The target is a DUF2622 domain-containing protein from Morganellaceae.

Target sequence: MVRYMVRVELHGAESNEYEKLHESMESIGLYKTLLSDTRRPLKLPQGTYQGESNLSAKELCFKVLKVASPLSKGSPSIIACALAGDWEAWLSFADR

Starting binder sequence: GEEILASRDIAALRAAIAAAIREKLKDRASEFVESMQGAGVSLLDLVRQFGPSLEGETVPEDNGKRVSLTMKLERLSKEPKRFRFSIEEEEEN

Predicted starting complex, target first:
Amino acid sequence: MVRYMVRVELHGAESNEYEKLHESMESIGLYKTLLSDTRRPLKLPQGTYQGESNLSAKELCFKVLKVASPLSKGSPSIIACALAGDWEAWLSFADR
Amino acid sequence: GEEILASRDIAALRAAIAAAIREKLKDRASEFVESMQGAGVSLLDLVRQFGPSLEGETVPEDNGKRVSLTMKLERLSKEPKRFRFSIEEEEEN
């Protein structure tokens, strides 16, 4: 299991397409929030997702490409970063 | 290749990444290059939120052919804003 941070940019998309993207990303284990040390959800930046996967970054990217492509008018922009070692986040709470 | 990016303006840094990617991929279709430019700008946004450095994989299709690219971005200083950026295409072996 590797933790990933994934960023997706859809071309020519509106809020409806991004809502469908969020649902599709959840179906592959990628979520738009992150739990803090105190188990409170933190808001990831727009188009940014995190999750754990047994796939390589290459395989995960292709899986994301498959779900994002129907929602984008041009080729979507996708990058998947395997998180290893020390990393930090400065995020807002998901505003409950 | 590596490239050192420096500016006081984040918009200029985004443009510099986009230009580096266009130069690296200048022989590819425009839609493919634009997609990769977006991925590079996204990496900058991620490093700003989660820094100081990240390495990402992007594996888009170019005319139906899968292409594997690795992008790295490392913050060298906060003021002035300086980054080391690289993009490498992996060959199928």

Every structure and binding outcome here is predicted by computation, not measured.

## Mutant 1

Q: Binder Phe50 nestles among target Met5, Leu44, Trp87, Ala89 and Leu91, and binder Thr58 hydrogen-bonds to the backbone of target Ile78. Is F50M with T58Y predicted to be affinity-enhancing, affinity-reducing or neutral?

A: Strongly affinity-reducing in the prediction, with no reliable binding pose. Methionine may fill the hydrophobic pocket less well than a ring, and tyrosine may crowd the target's strand.

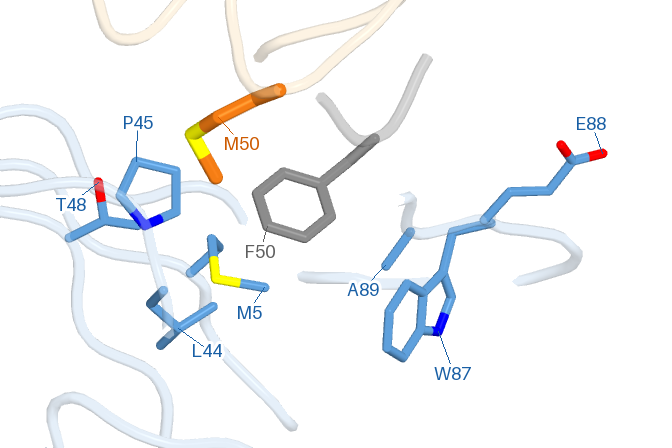
F50M overlaid on the earlier pose near target Met5 and Trp87, with the old side chain gray, the new one orange and target residues blue. Dashes in these pictures mark polar contacts in a single prediction; the text goes by what most predictions agree on, which may be fewer bonds.

## Mutant 2

Q: Binder Glu61 grazes target Leu65, while binder Phe50 occupies the pocket. Weaker or stronger: the binder with F50M and E61D?

A: Much weaker, as modelled, and its placement is uncertain. The recurrence casts suspicion on F50M, though it is not tested alone.

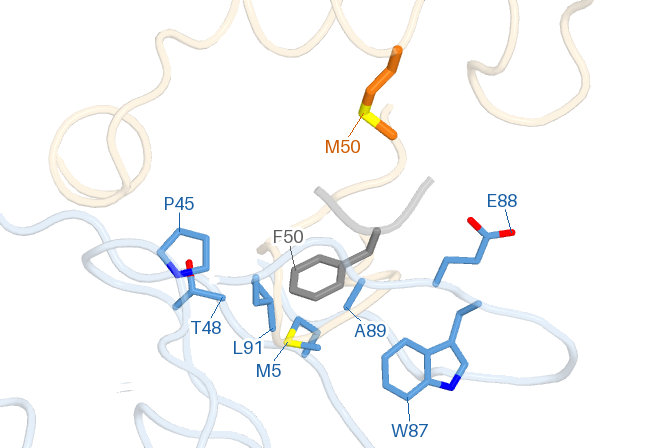
F50M overlaid on the earlier pose near target Met5, Trp87 and Leu91.

## Mutant 3

Q: Binder Glu31, on the same helix as the pocket-filling Phe50, hydrogen-bonds to target Ser75. Good or bad for binding: E31Q with F50K?

A: Very bad for predicted binding, and no convincing complex forms. Glutamine can still hydrogen-bond, so burying lysine's charge seems the likelier cost.

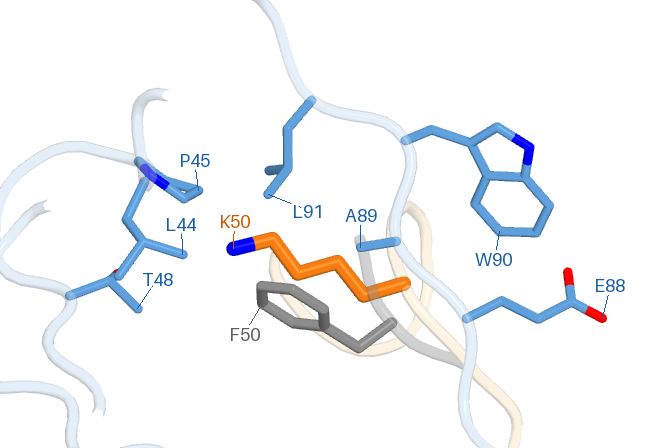
F50K overlaid on the earlier pose near target Leu44, Ala89 and Leu91.

## Mutant 4

Q: Binder Ala39 brushes target Ser77, Ile78 and Ile79, and binder Arg48 skims target Trp90. Do the helix mutations A39K and R48K tend to improve or spoil binding?

A: They are predicted to spoil it badly, leaving the pose unresolved. Lysine may be too long for alanine's place beside the target strand.

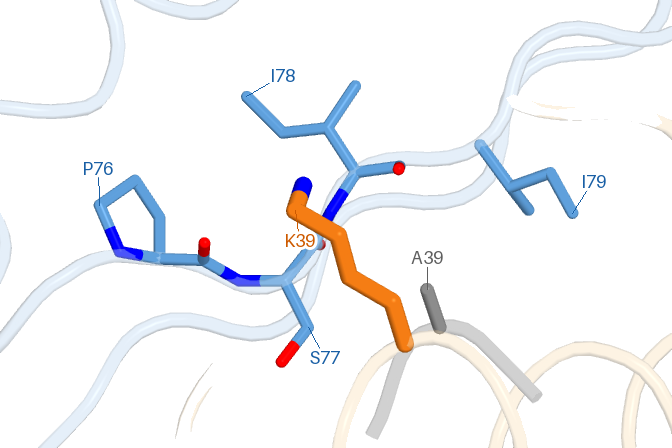
A39K overlaid on the earlier pose beside target Pro76 through Ile79.

## Mutant 5

Q: Binder Leu43 rests on target Ile79, and binder Thr58 bonds to target Ile78's backbone. How would you classify the effect of L43A with T58I on affinity?

A: Sharply affinity-reducing, as computed, with no dependable pose. Alanine offers less hydrophobic surface and isoleucine lacks a hydrogen-bonding hydroxyl, so either could be responsible.

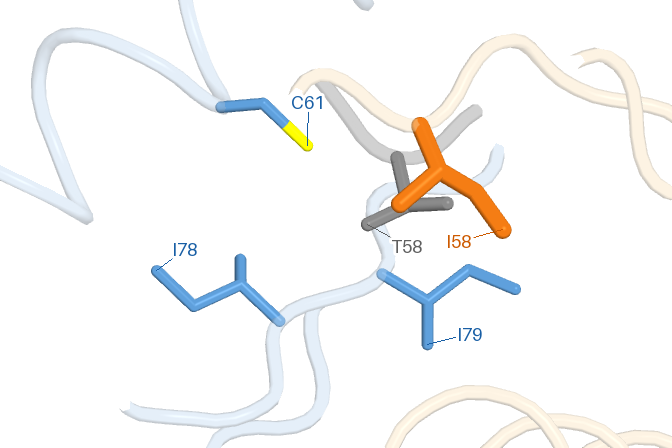
T58I with target Cys61, Ile78 and Ile79.

## Mutant 6

Q: Binder Ala39 lightly contacts the target strand, and binder Arg66, in a loop, lies against target Phe62 near target Lys66. Weaker or stronger: the binder with A39K and R66A?

A: Far weaker in the model, which cannot place it confidently. A39K is again suspect, though alanine at 66 probably also gives up contact with the target's ring.

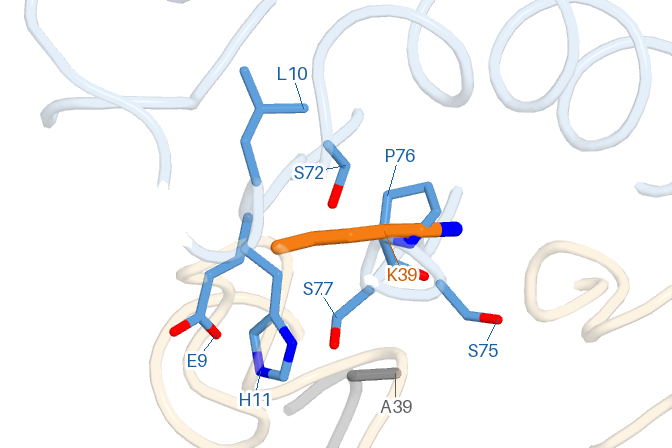
A39K overlaid on the earlier pose near target Glu9, Pro76 and Ser77.

## Mutant 7

Q: Binder Gly56 grazes target Ile79, Ala80 and Cys81, and binder Arg66 leans on target Phe62. Good or bad for binding: G56Y with R66D?

A: Very bad, by prediction, and no clear pose emerges. Aspartate might complement target Lys66 but suits an aromatic surface poorly, and tyrosine may not fit in glycine's space.

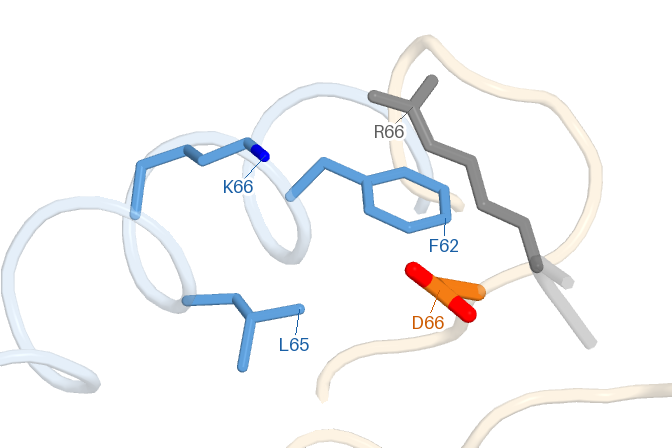
R66D overlaid on the earlier pose near target Phe62, Leu65 and Lys66.

## Mutant 8

Q: Binder Leu54, on a strand, meets target Cys81, and binder Glu61 just reaches target Leu65. Do L54I and E61K tend to improve or spoil binding?

A: They spoil modelled binding severely, and the pose is unreliable. Isoleucine's branching may disturb the fit, or lysine may be repelled by the lysines on the target's helix.

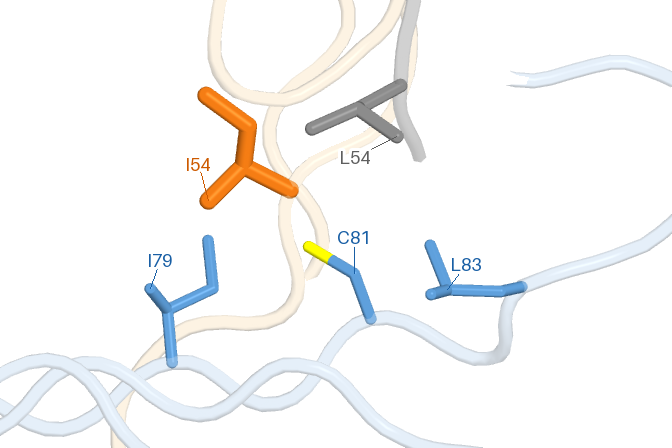
L54I overlaid on the earlier pose near target Ile79, Cys81 and Leu83.

## Mutant 9

Q: Binder Thr58 bonds to target Ile78's backbone, and binder Arg66 touches target Phe62 close to the like-charged target Lys66. Classify T58S with R66L as affinity-enhancing, affinity-reducing or neutral.

A: Strongly affinity-enhancing in the prediction, so this mutant replaces the starting design as the current lead. Binder Ser58 keeps the hydrogen bond, and Leu66 keeps the contact with target Phe62. Leucine plausibly covers the ring without the charge repulsion, though the two mutations' contributions cannot be separated.

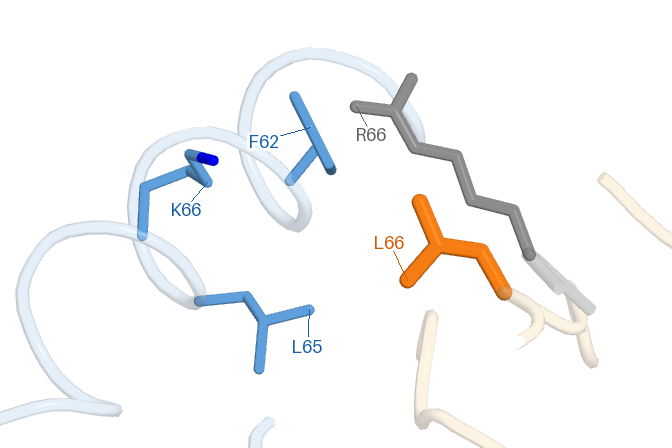
R66L with target Phe62, Leu65 and Lys66.

## Mutant 10

Q: In the current lead, Glu31 hydrogen-bonds to the side chain and backbone of target Ser75, and binder Gly56 skims target Ile79 through Cys81. Weaker or stronger: the binder with E31K and G56A?

A: Much weaker, as computed, without a settled pose. Lysine cannot accept hydrogen bonds as glutamate does, and even a methyl group may crowd position 56.

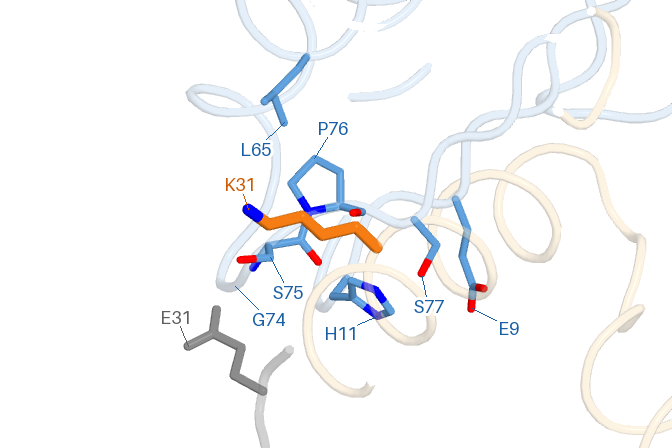
E31K overlaid on the earlier pose near target Gly74, Ser75 and Pro76.

## Mutant 11

Q: On the binder's second helix, Glu34 brushes target Ser77 and Leu43 sits against target Ile79. Good or bad for binding: E34A with L43F?

A: Very bad for predicted binding, with the complex poorly defined. Since the glutamate makes little contact, phenylalanine's bulk is the more plausible cause.

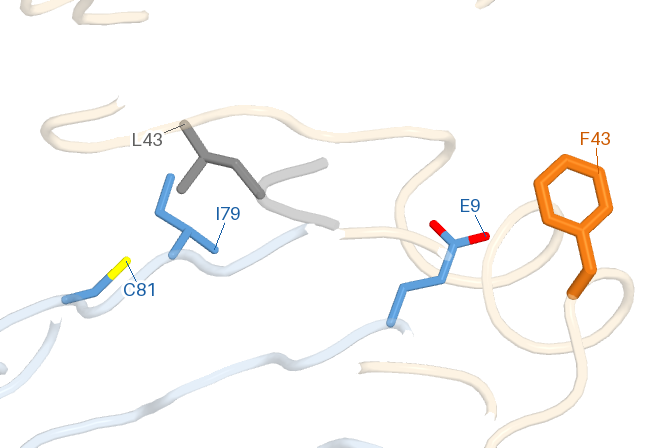
L43F overlaid on the earlier pose near target Glu9, Ile79 and Cys81.

## Mutant 12

Q: Binder Leu43 contacts target Ile79, and binder Ser68, in a loop, contacts target Lys58. Do L43F and S68N tend to improve or spoil binding?

A: They are expected to spoil it greatly, and again no trustworthy pose appears. The repeat suggests that a ring fits poorly at 43, without clearing S68N.

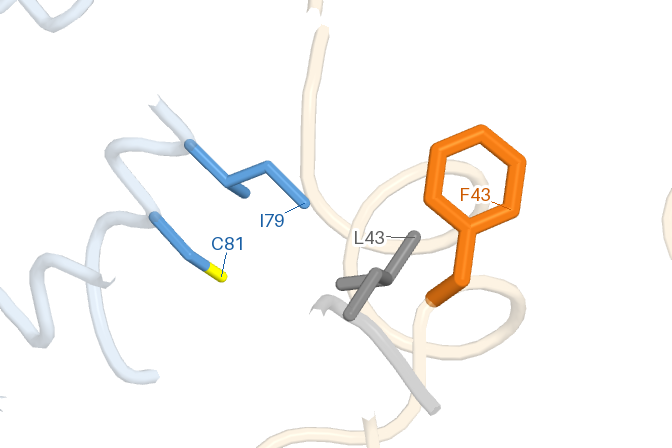
L43F with target Ile79 and Cys81.

## Mutant 13

Q: In the binder's second helix, Gly40 has no lasting target contact and Asp45 forms a salt bridge with target Arg7. Classify the effect of G40A with D45E on affinity.

A: Affinity-enhancing, as modelled, and both mutations join the current lead. Binder Ala40 still makes no steady contact. Binder Glu45 lies against target Arg7 without the salt bridge, and binder Ser42 gains a hydrogen bond to that arginine. Binder Leu43 and Phe50 lose their packing against target Ile79 and Leu44, respectively. Both new residues favor helices more than the old ones, so a steadier helix may explain the gain.

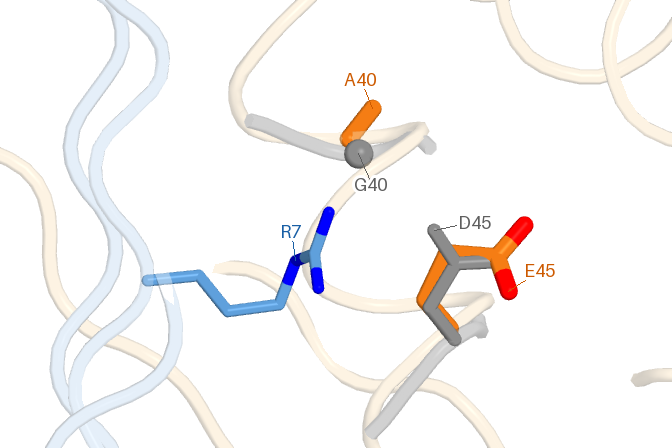
D45E and G40A with target Arg7.

## Mutant 14

Q: Binder Lys24 and Met36, on the first and second helices, make no persistent target contact. Weaker or stronger: the binder with K24R and M36K?

A: Far weaker in the prediction. Neither new residue engages the target, but binder Glu31 loses its bond to target Ser75's side chain, and target Arg7 loses the binder's Ser42 hydrogen bond and Glu45 packing. Binder Leu43 and Phe50 regain their lost packing, and Phe50 adds a backbone bond to target Glu88. The effect seems indirect, perhaps through lysine disturbing the binder's own fold.

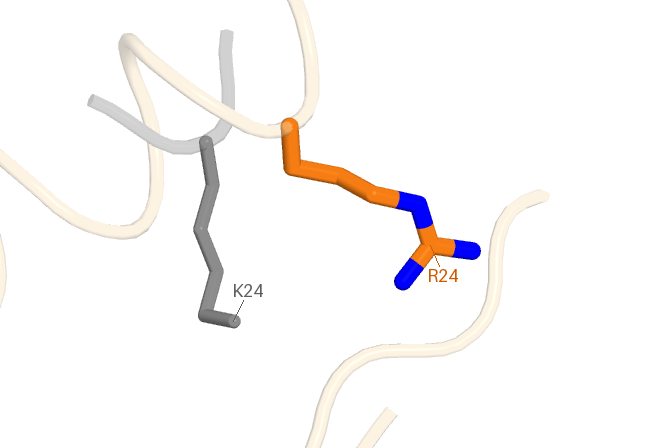
K24R, with no target residue near enough to draw.

## Mutant 15

Q: Binder Leu46 lies across target Met5 and Arg7, while binder Glu57 touches target Ala57 and pairs backbones with target Ala80. Good or bad for binding: L46R with E57L?

A: Very bad, as computed, with no credible pose. Leucine could keep the backbone bond, so placing a positive charge beside target Arg7 is the likelier problem.

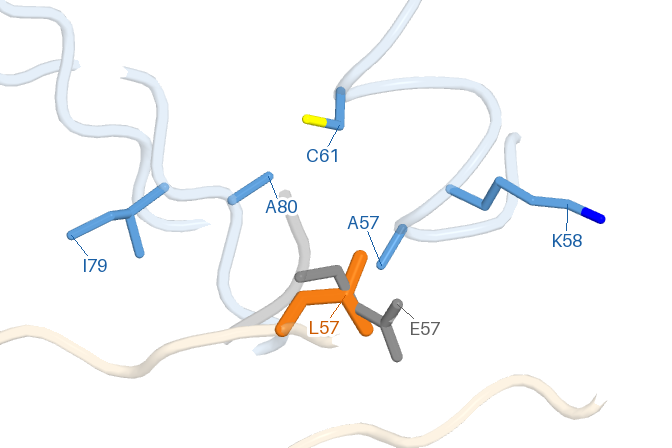
E57L with target Ala57, Lys58 and Ala80.

## Mutant 16

Q: Binder Arg48 now has no stable target contact, and binder Glu55 grazes target Ala80, Cys81 and Ala82. Do R48Q and E55D tend to improve or spoil binding?

A: They seem to do neither in the model, and are not carried forward. Both positions stay peripheral, which probably explains the tolerance. Elsewhere, binder Leu43 regains target Ile79, and binder Glu45 trades packing for a salt bridge with target Arg7.

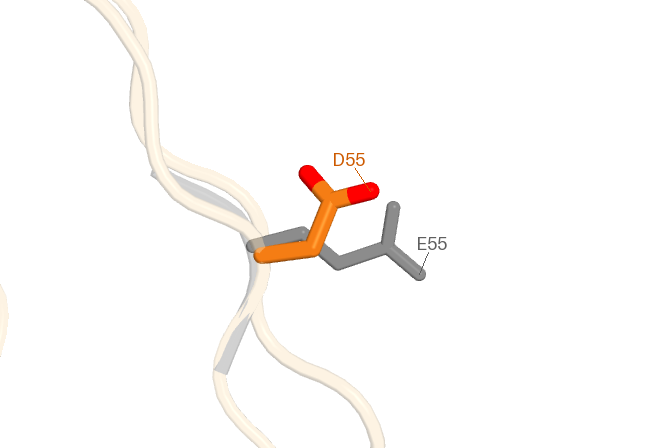
E55D, with no target residue near enough to draw.

## Mutant 17

Q: Binder Ala39 brushes target Ser77 through Ile79, and binder Gln49 rests on target Pro45. Classify A39Q with Q49Y as affinity-enhancing, affinity-reducing or neutral.

A: Heavily affinity-reducing, by prediction, and the placement is doubtful. Glutamine, like lysine, may be too large at 39, although the tyrosine could also interfere.

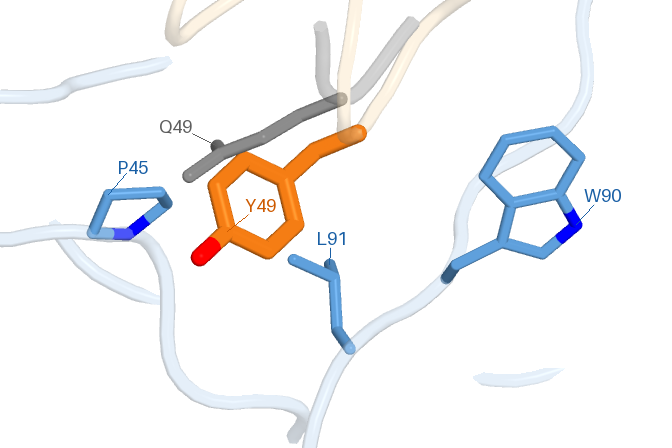
Q49Y with target Pro45, Trp90 and Leu91.

## Mutant 18

Q: Binder Phe50 sits among target Met5, Trp87 and Ala89, and binder Val59, in a loop, meets target Lys58 and Cys61. Weaker or stronger: the binder with F50Y and V59D?

A: Much weaker, as modelled, with no well-defined complex. Both mutations put polar groups into largely nonpolar contacts, where shedding water is probably costly.

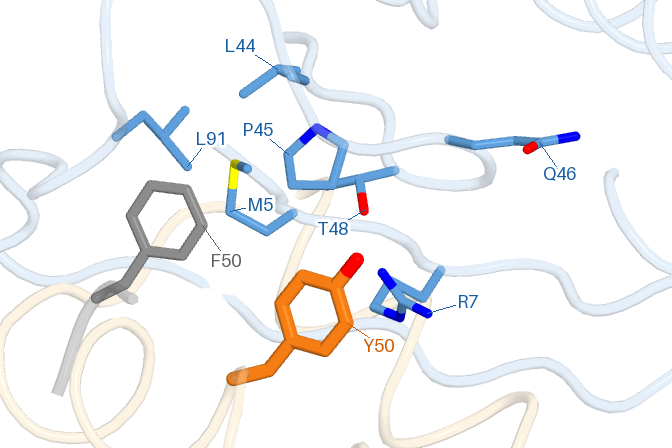
F50Y overlaid on the earlier pose near target Met5, Leu44 and Leu91.

## What the target wants

The best design is mutant 13, which carries G40A, D45E, T58S and R66L. It has a confidently modelled interface and is predicted to bind far better than the start.

Final sequence: GEEILASRDIAALRAAIAAAIREKLKDRASEFVESMQGAAVSLLELVRQFGPSLEGESVPEDNGKLVSLTMKLERLSKEPKRFRFSIEEEEEN

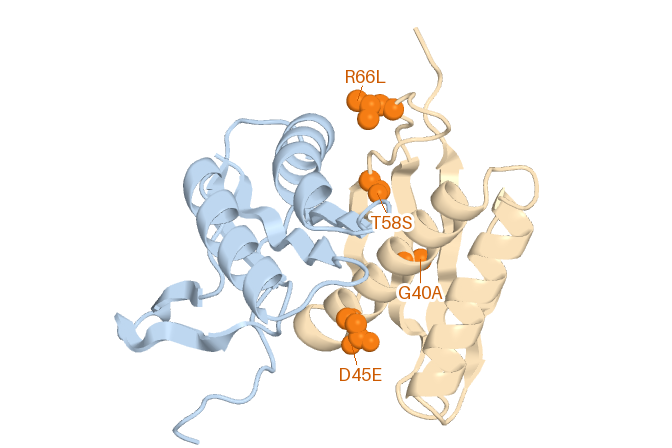
The final complex, with the target pale blue, the binder pale orange and side chains that differ from the start as orange spheres.

Along the binder's second helix, the predictions favor phenylalanine at 50 for the pocket of target Met5, Trp87 and Ala89, with leucines at 43 and 46 and helix-friendly alanine at 40. Binder Glu31 and Ser35 supply hydrogen bonds to target Ser75 through Ser77, while binder Ser42 and Glu45 meet target Arg7.

Along the binder's strand and loop, they favor backbone pairing from 57 to target Ala80 and a small hydroxyl side chain at 58 for target Ile78. Nonpolar residues at 54, 59 and 66 cover target Cys81, Cys61 and Phe62, respectively.

The predictions disfavor replacing binder Phe50, enlarging 39 or 56, changing the size of 43, and putting positive charge at 31, 36 or 46 or aspartate at 59 or 66. Because all mutations come in pairs, each single-position preference remains an inference.